# Nanobody Variants Against Flagellar FliJ

The target was the bacterial flagellar protein FliJ.

Target sequence: MAKFRYSLQNILNIKEKMETQAKQEFGMAQTALNVEIEHLERLKARKREYEEESGGLLQGKLDLRAIEENKEALLKMDSLVAAQCIRVDKAKENVEAARERMAEAMKERKMHETLREKAFEAFLQEENHAESKAIDELTSYTYGQKKPAGGLRQREDINGKRKDSGRADNG

Starting nanobody, numbered sequentially along the chain: EVQLVESGGGLVQPGGSLTLSCAASGFTFRLYYMAWYRQAPGKKRELVAYIERDGDPGYMKSVKGRFTISRDNAKNSVYLQMNSLRAEDTAVYYCAAEDRETFTLYWGQGTLVTVSS

Predicted starting complex, target first:
Amino acid sequence: MAKFRYSLQNILNIKEKMETQAKQEFGMAQTALNVEIEHLERLKARKREYEEESGGLLQGKLDLRAIEENKEALLKMDSLVAAQCIRVDKAKENVEAARERMAEAMKERKMHETLREKAFEAFLQEENHAESKAIDELTSYTYGQKKPAGGLRQREDINGKRKDSGRADNG
Amino acid sequence: EVQLVESGGGLVQPGGSLTLSCAASGFTFRLYYMAWYRQAPGKKRELVAYIERDGDPGYMKSVKGRFTISRDNAKNSVYLQMNSLRAEDTAVYYCAAEDRETFTLYWGQGTLVTVSS
């Protein structure tokens, strides 16, 4: 029985590595997004502190310097929050791009695995057909050489369990 | 003392181009996130573009594809290339330096960009 060798195994191996890399890139993009979201929440928390301070400064005796400093801090916090929202949006886009690359790599790897499976099935069908044909030809040759009236000794059945029907290892 | 000095602003026709420059001093430039903000009359100051320490940029949606931010750490400078300018881009543009760990933001005096026929 011949051994199965898949002619495009190198391509399948490449697609498997590409899938693994794409999965890793997706995980890294998710982590980066989470970091940017956490930073945004820290900025919003700091902004709320200034907003609470602002409310206190407007009660009772007014301190004009403290009010002005608080207003400038709030302006800067608004700017930082807006910038961080853009960073979060960029990180979300990166996650979506990585998801799409991962989905394509998985699709390509599965496609090449299916091609290998079909090639292996065709190999097994050809091996089975060749074995059956060889047995039929040997039986027919034995019959044609010996007339039935002479007590023809039949060829013994091959002990009919398949021996090792080897499968190629991807490897 | 932190100093950020913008230049390159002016009057330009719609569809035109300008390059803004910002010279920075008083801090270790390569360690800071840099940005351009703008403020149109009667509006809040808004982020236009930022650039990470390693040169990775980000843009607001309305300028993406038209504006390019870059930095030169050897010259302590940041640039904003503005192409396909529109009337809505008219604003005072501010160079900014951000320390994301301390929530500190510095910006300069600004440079006026006017986009008009």
């Amino acid at each position: 029985m011949a051994k199965f060798r898949y002619s495009l195994q190198n391509i399948l191996n490449i697609k498997e590595k590409m899938e693994t890399q794409a999965k890793q890139e997706f995980g890294m993009a998710q982590t980066a997004l989470n970091v940017e979201i956490e930073h945004l929440e820290r900025l919003k928390a700091r902004k709320r502190e200034y907003e609470e301070e602002s409310g206190g400064l407007l009660q009772g005796k007014l301190d004009l310097r403290a009010i002005e400093e608080n207003k400038e801090a709030l302006l800067k916090m608004d700017s930082l929050v807006a910038a961080q929202c853009i960073r979060v949006d960029k990180a979300k886009e990166n996650v979506e791009a990585a998801r799409e690359r991962m989905a394509e790599a998985m699709k390509e790897r599965k496609m090449h695995e299916t091609l290998r499976e079909k090639a292996f099935e065709a190999f097994l069908q050809e091996e089975n057909h060749a074995e059956s044909k060889a047995i039929d030809e040997l039986t027919s040759y034995t019959y044609g050489q010996k007339k039935p009236a002479g007590g023809l000794r039949q060829r013994e059945d091959i002990n009919g369990k398949r021996k090792d029907s080897g499968r190629a290892d991807n490897g | 003392e932190v100093q950020l000095v913008e230049s390159g602003g002016g009057l330009v026709q719609p569809g035109g181009s300008l390059t803004l420059s910002c010279a920075a001093s008083g801090f270790t430039f390569r360690l800071y996130y840099m940005a351009w903000y703008r403020q149109a009359p009667g509006k809040k100051r808004e982020l236009v573009a930022y650039i990470e320490r390693d040169g990775d940029p980000g843009y607001m949606k309305s300028v993406k594809g038209r504006f390019t931010i870059s930095r030169d750490n050897a010259k302590n400078s940041v640039y904003l290339q503005m192409n396909s300018l529109r009337a809505e881009d008219t604003a005072v543009y501010y160079c900014a330096a951000e320390d994301r760990e301390t929530f500190t933001l510095y910006w300069g005096q600004g440079t006026l960009v006017t986009v008009s026929s």

All structures and binding effects here are model predictions, and experiments might show otherwise.

## The CDR3 tip and CDR1

The first mutant, R30S/F103M, had a higher predicted binding strength than the starting design. Binder position 30, in CDR1, made no lasting contact as arginine or serine. In CDR3, Met103 lay against target Arg42, Leu43 and Arg46, as Phe103 had. Flexible methionine may fit between the leucine and the arginine stems better than a rigid ring, but neither edit was tested alone. Both were carried forward in the running best.

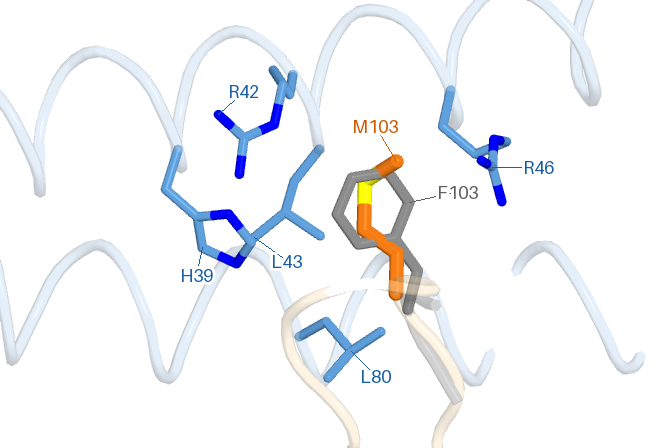
F103M beside target His39, Arg42, Leu43, Arg46 and Leu80, with the old side chain gray, the new one orange and target residues blue. Dashes in these pictures mark polar contacts in a single prediction; the description keeps to bonds found in a majority of the models.

The T102E substitution enhanced predicted affinity for the target. Both threonine and glutamate at this CDR3 position only grazed target Arg46, so direct contacts did not explain the gain. Longer-range attraction between the new carboxylate and this basic patch may have contributed. Glu102 joined the running best.

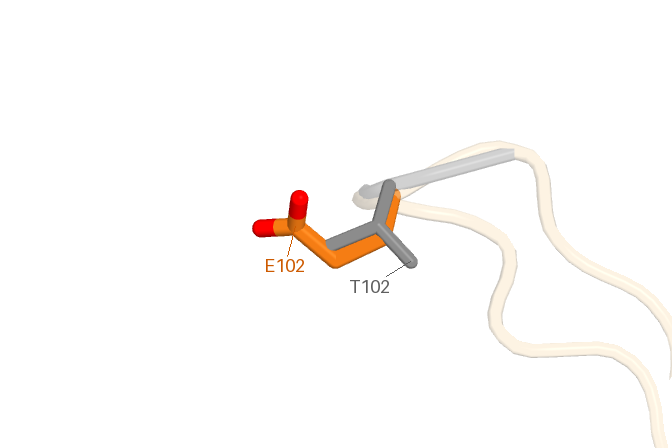
T102E, with no target residue near enough to be drawn.

For M103Y, the computed result was a loss of binding. Tyrosine kept methionine's neighbors, target Arg42, Leu43 and Arg46, while adding contact with His39 and a hydrogen bond to Arg42. Elsewhere, however, binder Tyr33 lost its packing against target Arg87, as did binder Leu47 and Tyr50 against target Ile86. The larger ring may have shifted the whole nanobody, trading distant contacts for local ones. Met103 stayed.

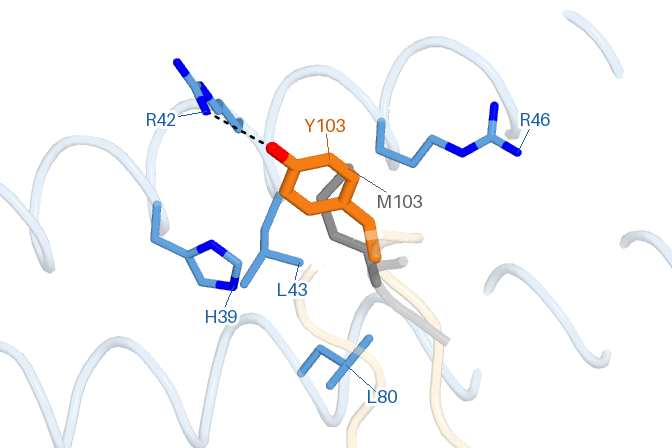
M103Y among target His39, Arg42, Leu43, Arg46 and Leu80.

## The loops around target Arg87

With Y50F on the binder, modelled binding was flat against the running best. Tyr50, in CDR2, rested against target Ile86 and Arg87, and phenylalanine kept both while also reaching Ala83. A salt bridge appeared between binder Glu52 and target Arg87 as well, without net benefit. The tyrosine hydroxyl seemed dispensable, and the edit was not kept.

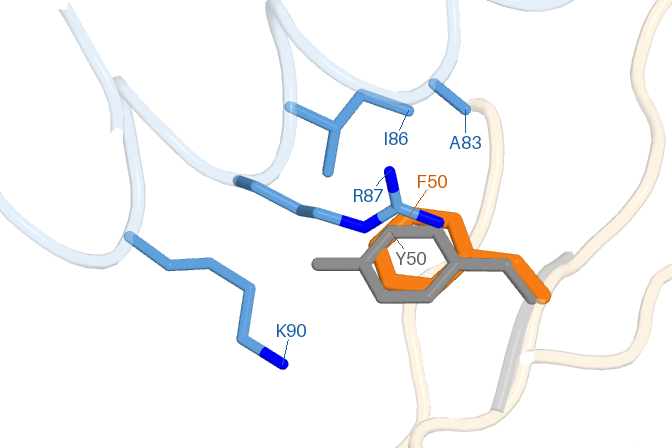
Y50F beside target Ala83, Ile86, Arg87 and Lys90.

Mutant R100Q/M103G had far lower predicted affinity than the running best. Binder Arg100 had formed a salt bridge with target Glu36, leaned against His39 and hydrogen-bonded to Gln84, while binder Met103 had covered the patch around target Leu43. The mutant could not be placed reliably on the target, so its contacts were unknown. Removing a charge and a hydrophobic side chain together probably loosened the hold of CDR3, though their shares could not be separated. Both edits were dropped.

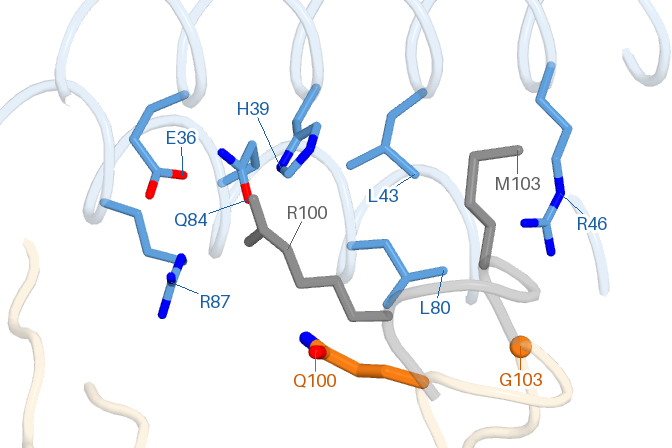
R100Q/M103G with target Glu36, His39, Leu43, Arg46, Leu80, Gln84 and Arg87.

Predicted binding strength for the Y33A mutant was higher than for the running best. Tyr33, in CDR1, had pressed against target Arg87, which alanine scarcely reached. In exchange, binder Glu52 formed a salt bridge with that arginine, binder Arg45 met target Leu75, and binder Tyr50 met target Ala83. The same bridge had brought no gain in Y50F, so relief of crowding may have mattered more than the bridge alone. Ala33 was carried forward.

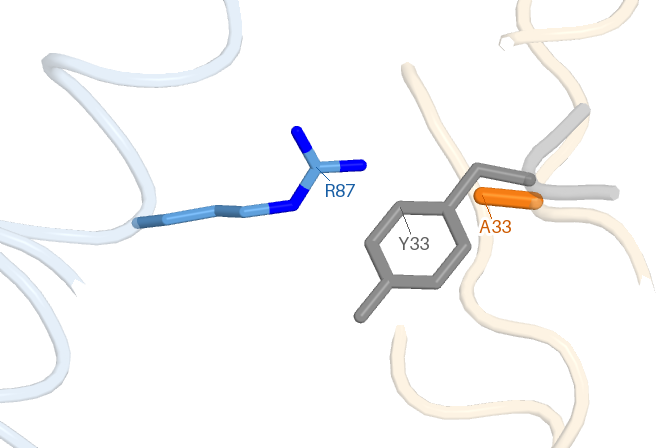
Y33A next to target Arg87.

The Y50F/E98Y pair greatly reduced predicted affinity. Phe50 preserved the contacts of Tyr50. At CDR3 position 98, tyrosine kept contact with target Leu80 and added Ala83, but gave up glutamate's salt bridge to Arg87. Binder Trp107 also lost its packing against target Lys76. Because Y50F alone had been neutral in an earlier background, E98Y was the likelier cause, suggesting that extra packing could not replace the charge pair. Neither edit was kept.

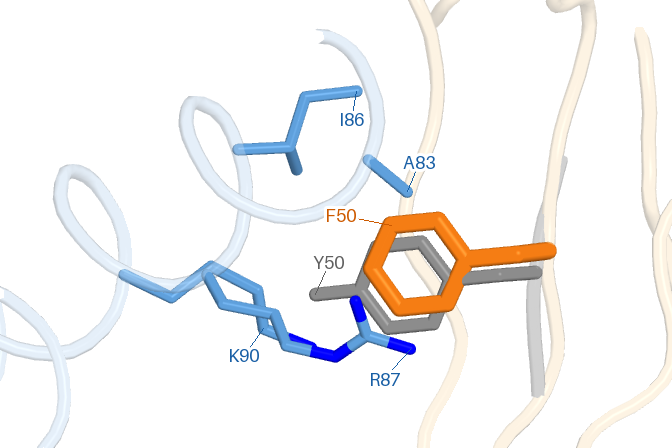
Y50F, one edit of the pair, with target Ala83, Ile86, Arg87 and Lys90.

## The rim near target Ile86 and Lys76

For Y59L, the prediction was no change in binding. Tyrosine and leucine at this CDR2 position both merely brushed target Ile86. With so little contact, the shape of the side chain probably mattered little. Tyr59 remained.

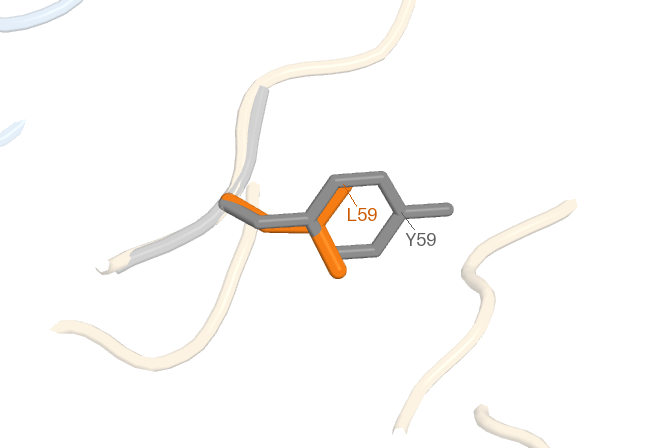
Y59L, with no target residue within drawing distance.

T104D on the binder left expected binding flat against the running best. Thr104, in CDR3, had only skimmed target Lys76 and Leu80, whereas aspartate formed a salt bridge with Lys76. At the edge of an interface, such a bridge may do no more than repay the cost of taking water from both charges. The edit was not adopted.

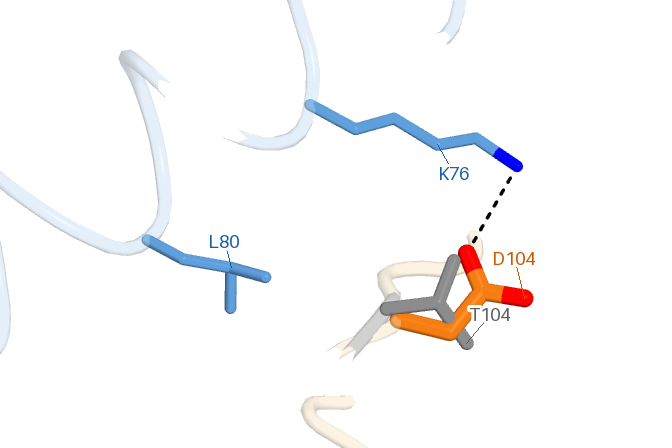
T104D near target Lys76 and Leu80.

## The charges between target Glu36 and Arg87

Mutant R100K had a computed affinity similar to that of the running best. Like arginine, lysine lay against target His39 and near the like charge of Arg87, but it lacked the salt bridge to Glu36. That particular bridge therefore seemed unnecessary, at least with a long, positive side chain still in place. Arg100 was retained.

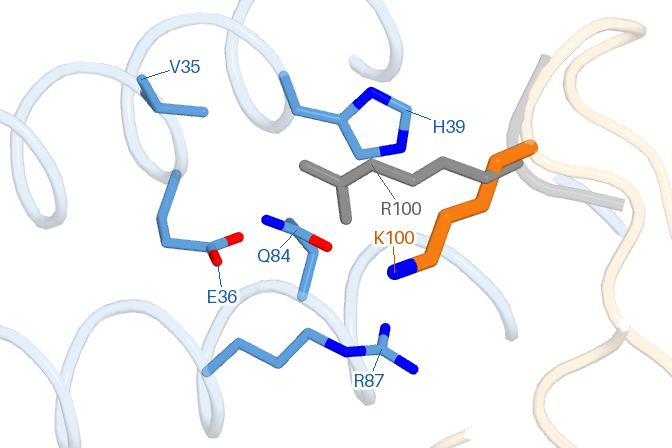
R100K among target Val35, Glu36, His39, Gln84 and Arg87.

The E98R substitution sharply reduced predicted affinity. Binder Glu98 had rested against target Leu80 and paired with Arg87, whereas the mutant yielded no trustworthy bound structure. Reversing the charge would presumably set one arginine against another. Together with Y50F/E98Y, this pointed to a need for an acid here, and Glu98 stayed.

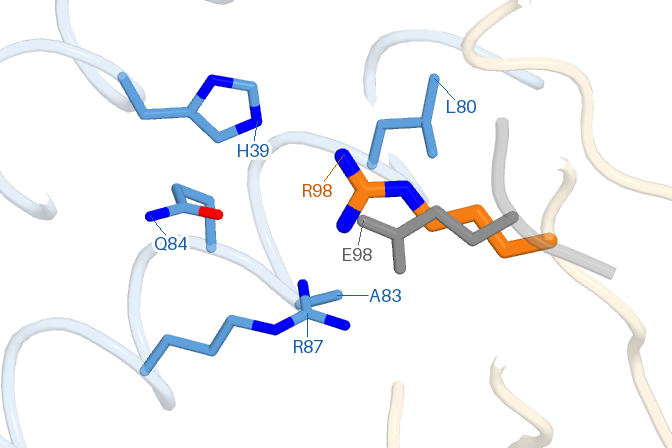
E98R with target His39, Leu80, Ala83, Gln84 and Arg87.

For E52S/R100N, the computed result was a large loss of binding. Ser52, in CDR2, lost glutamate's salt bridge to target Arg87. Binder Asn100 lost the bridge to target Glu36 and hardly reached His39. Binder Arg45 and Tyr50 also lost their packing against target Leu75 and Ala83, respectively. Since R100K had tolerated losing the Glu36 bridge, likelier causes were the missing acid at 52, the short neutral residue at 100, or both. The pair was discarded.

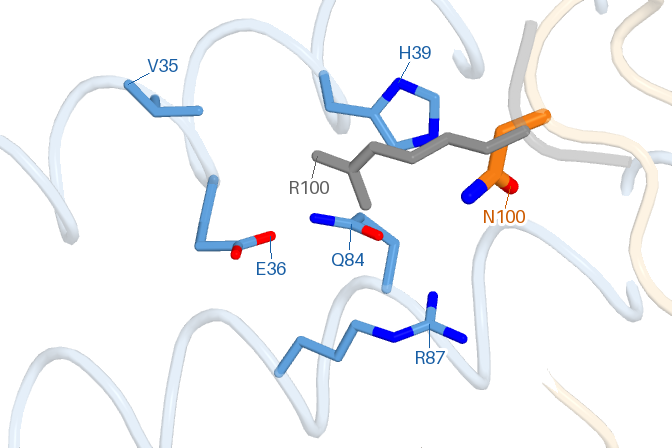
R100N among target Val35, Glu36, His39, Gln84 and Arg87.

## The CDR2 face and the CDR3 tip

With Y50P on the binder, predicted binding held level with the running best. Tyr50 had spanned target Ala83, Ile86 and Arg87, while proline touched only Ile86. The ring apparently contributed less than its broad contact suggested. The running best was unchanged.

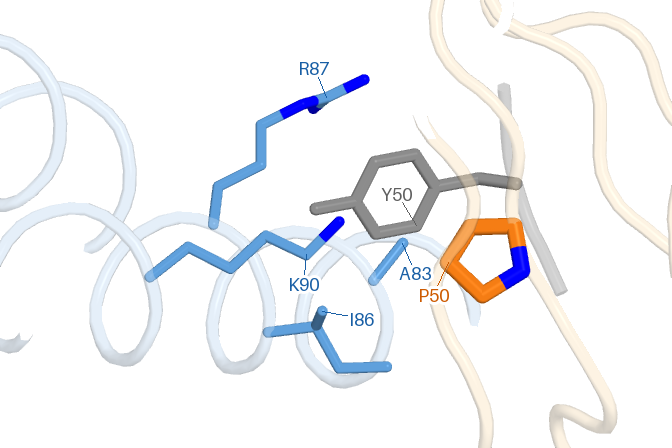
Y50P beside target Ala83, Ile86, Arg87 and Lys90.

Mutant E102D/M103Y had lower modelled affinity than the running best. Binder Asp102, like glutamate, only grazed target Arg46, and Tyr103 kept methionine's partners. Binder Arg100 gained a hydrogen bond to target His39 and contact with Arg87, but binder Tyr50 and Met60 lost their packing against target Ala83 and Ile86, respectively. This echoed M103Y alone and again implicated the ring, although an effect of E102D could not be excluded. Both edits were dropped.

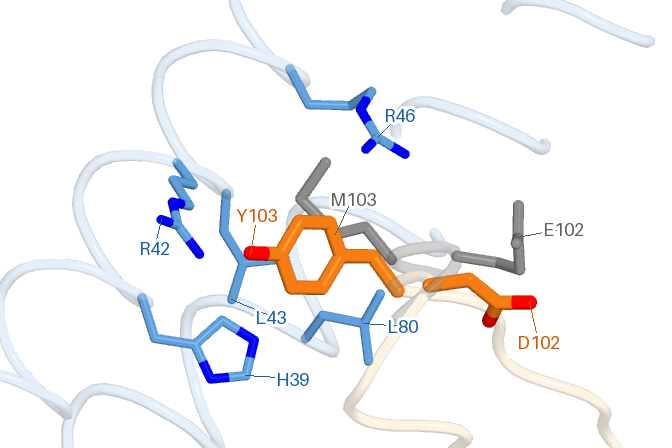
E102D/M103Y with target His39, Arg42, Leu43, Arg46 and Leu80.

Predicted binding strength for the T104N mutant was level with the running best. Asparagine replaced threonine's glancing contacts with a hydrogen bond to target Lys76. As with aspartate, a new polar contact here seemed to offer little that water could not. Thr104 remained.

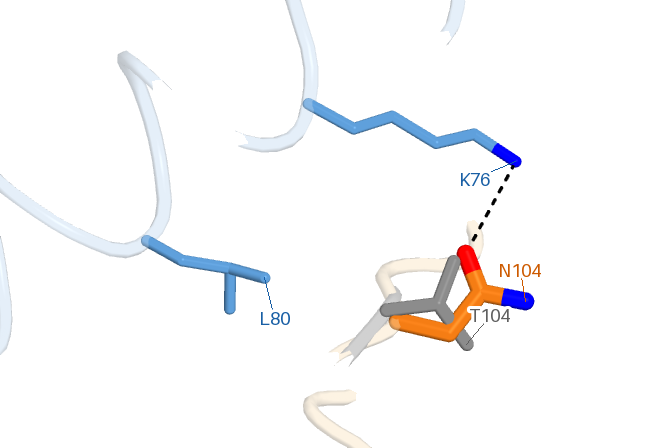
T104N near target Lys76 and Leu80.

## The whole interface

The best design overall was R30S/Y33A/T102E/F103M. It was predicted to bind far better than the start, and its interface was modelled with confidence.

Final sequence: EVQLVESGGGLVQPGGSLTLSCAASGFTFSLYAMAWYRQAPGKKRELVAYIERDGDPGYMKSVKGRFTISRDNAKNSVYLQMNSLRAEDTAVYYCAAEDREEMTLYWGQGTLVTVSS

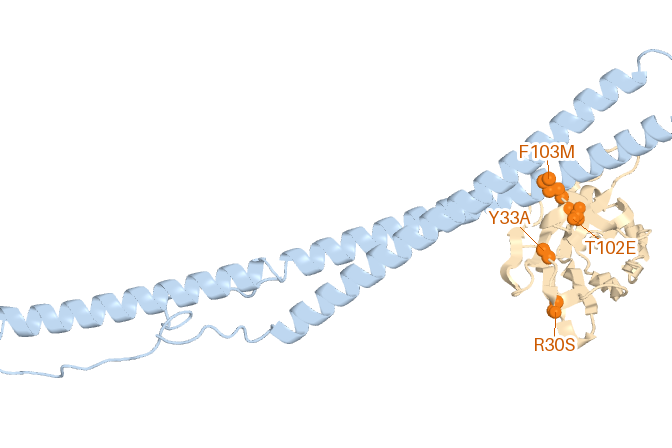
The final complex, with the target pale blue, the binder pale orange and side chains that differ from the start as orange spheres.

The predictions favored a binder that met this largely basic helical surface with acids. The clearest case was binder Glu98, paired with target Arg87. Binder Glu52 shared that partner, though it was never tested alone, and glutamate outperformed threonine at 102, near target Arg46. The predictions also favored a long, positive residue at binder position 100 against target His39, flexible methionine at 103 against the target's Leu43 patch, and small alanine over tyrosine at 33.

Unedited binder residues completed the modelled interface, so their individual importance was untested. Tyr37, Arg45, Leu47, Met60, Leu105 and Trp107 lined the target helix from Glu72 to Ile86, while binder Asp56 and the Pro57 backbone held target Lys90. Binder positions 50, 59 and 104 tolerated change without benefit. The predictions argued against arginine or tyrosine at 98, tyrosine at 103, and a neutral residue at 100 combined with the loss of Glu52 or Met103.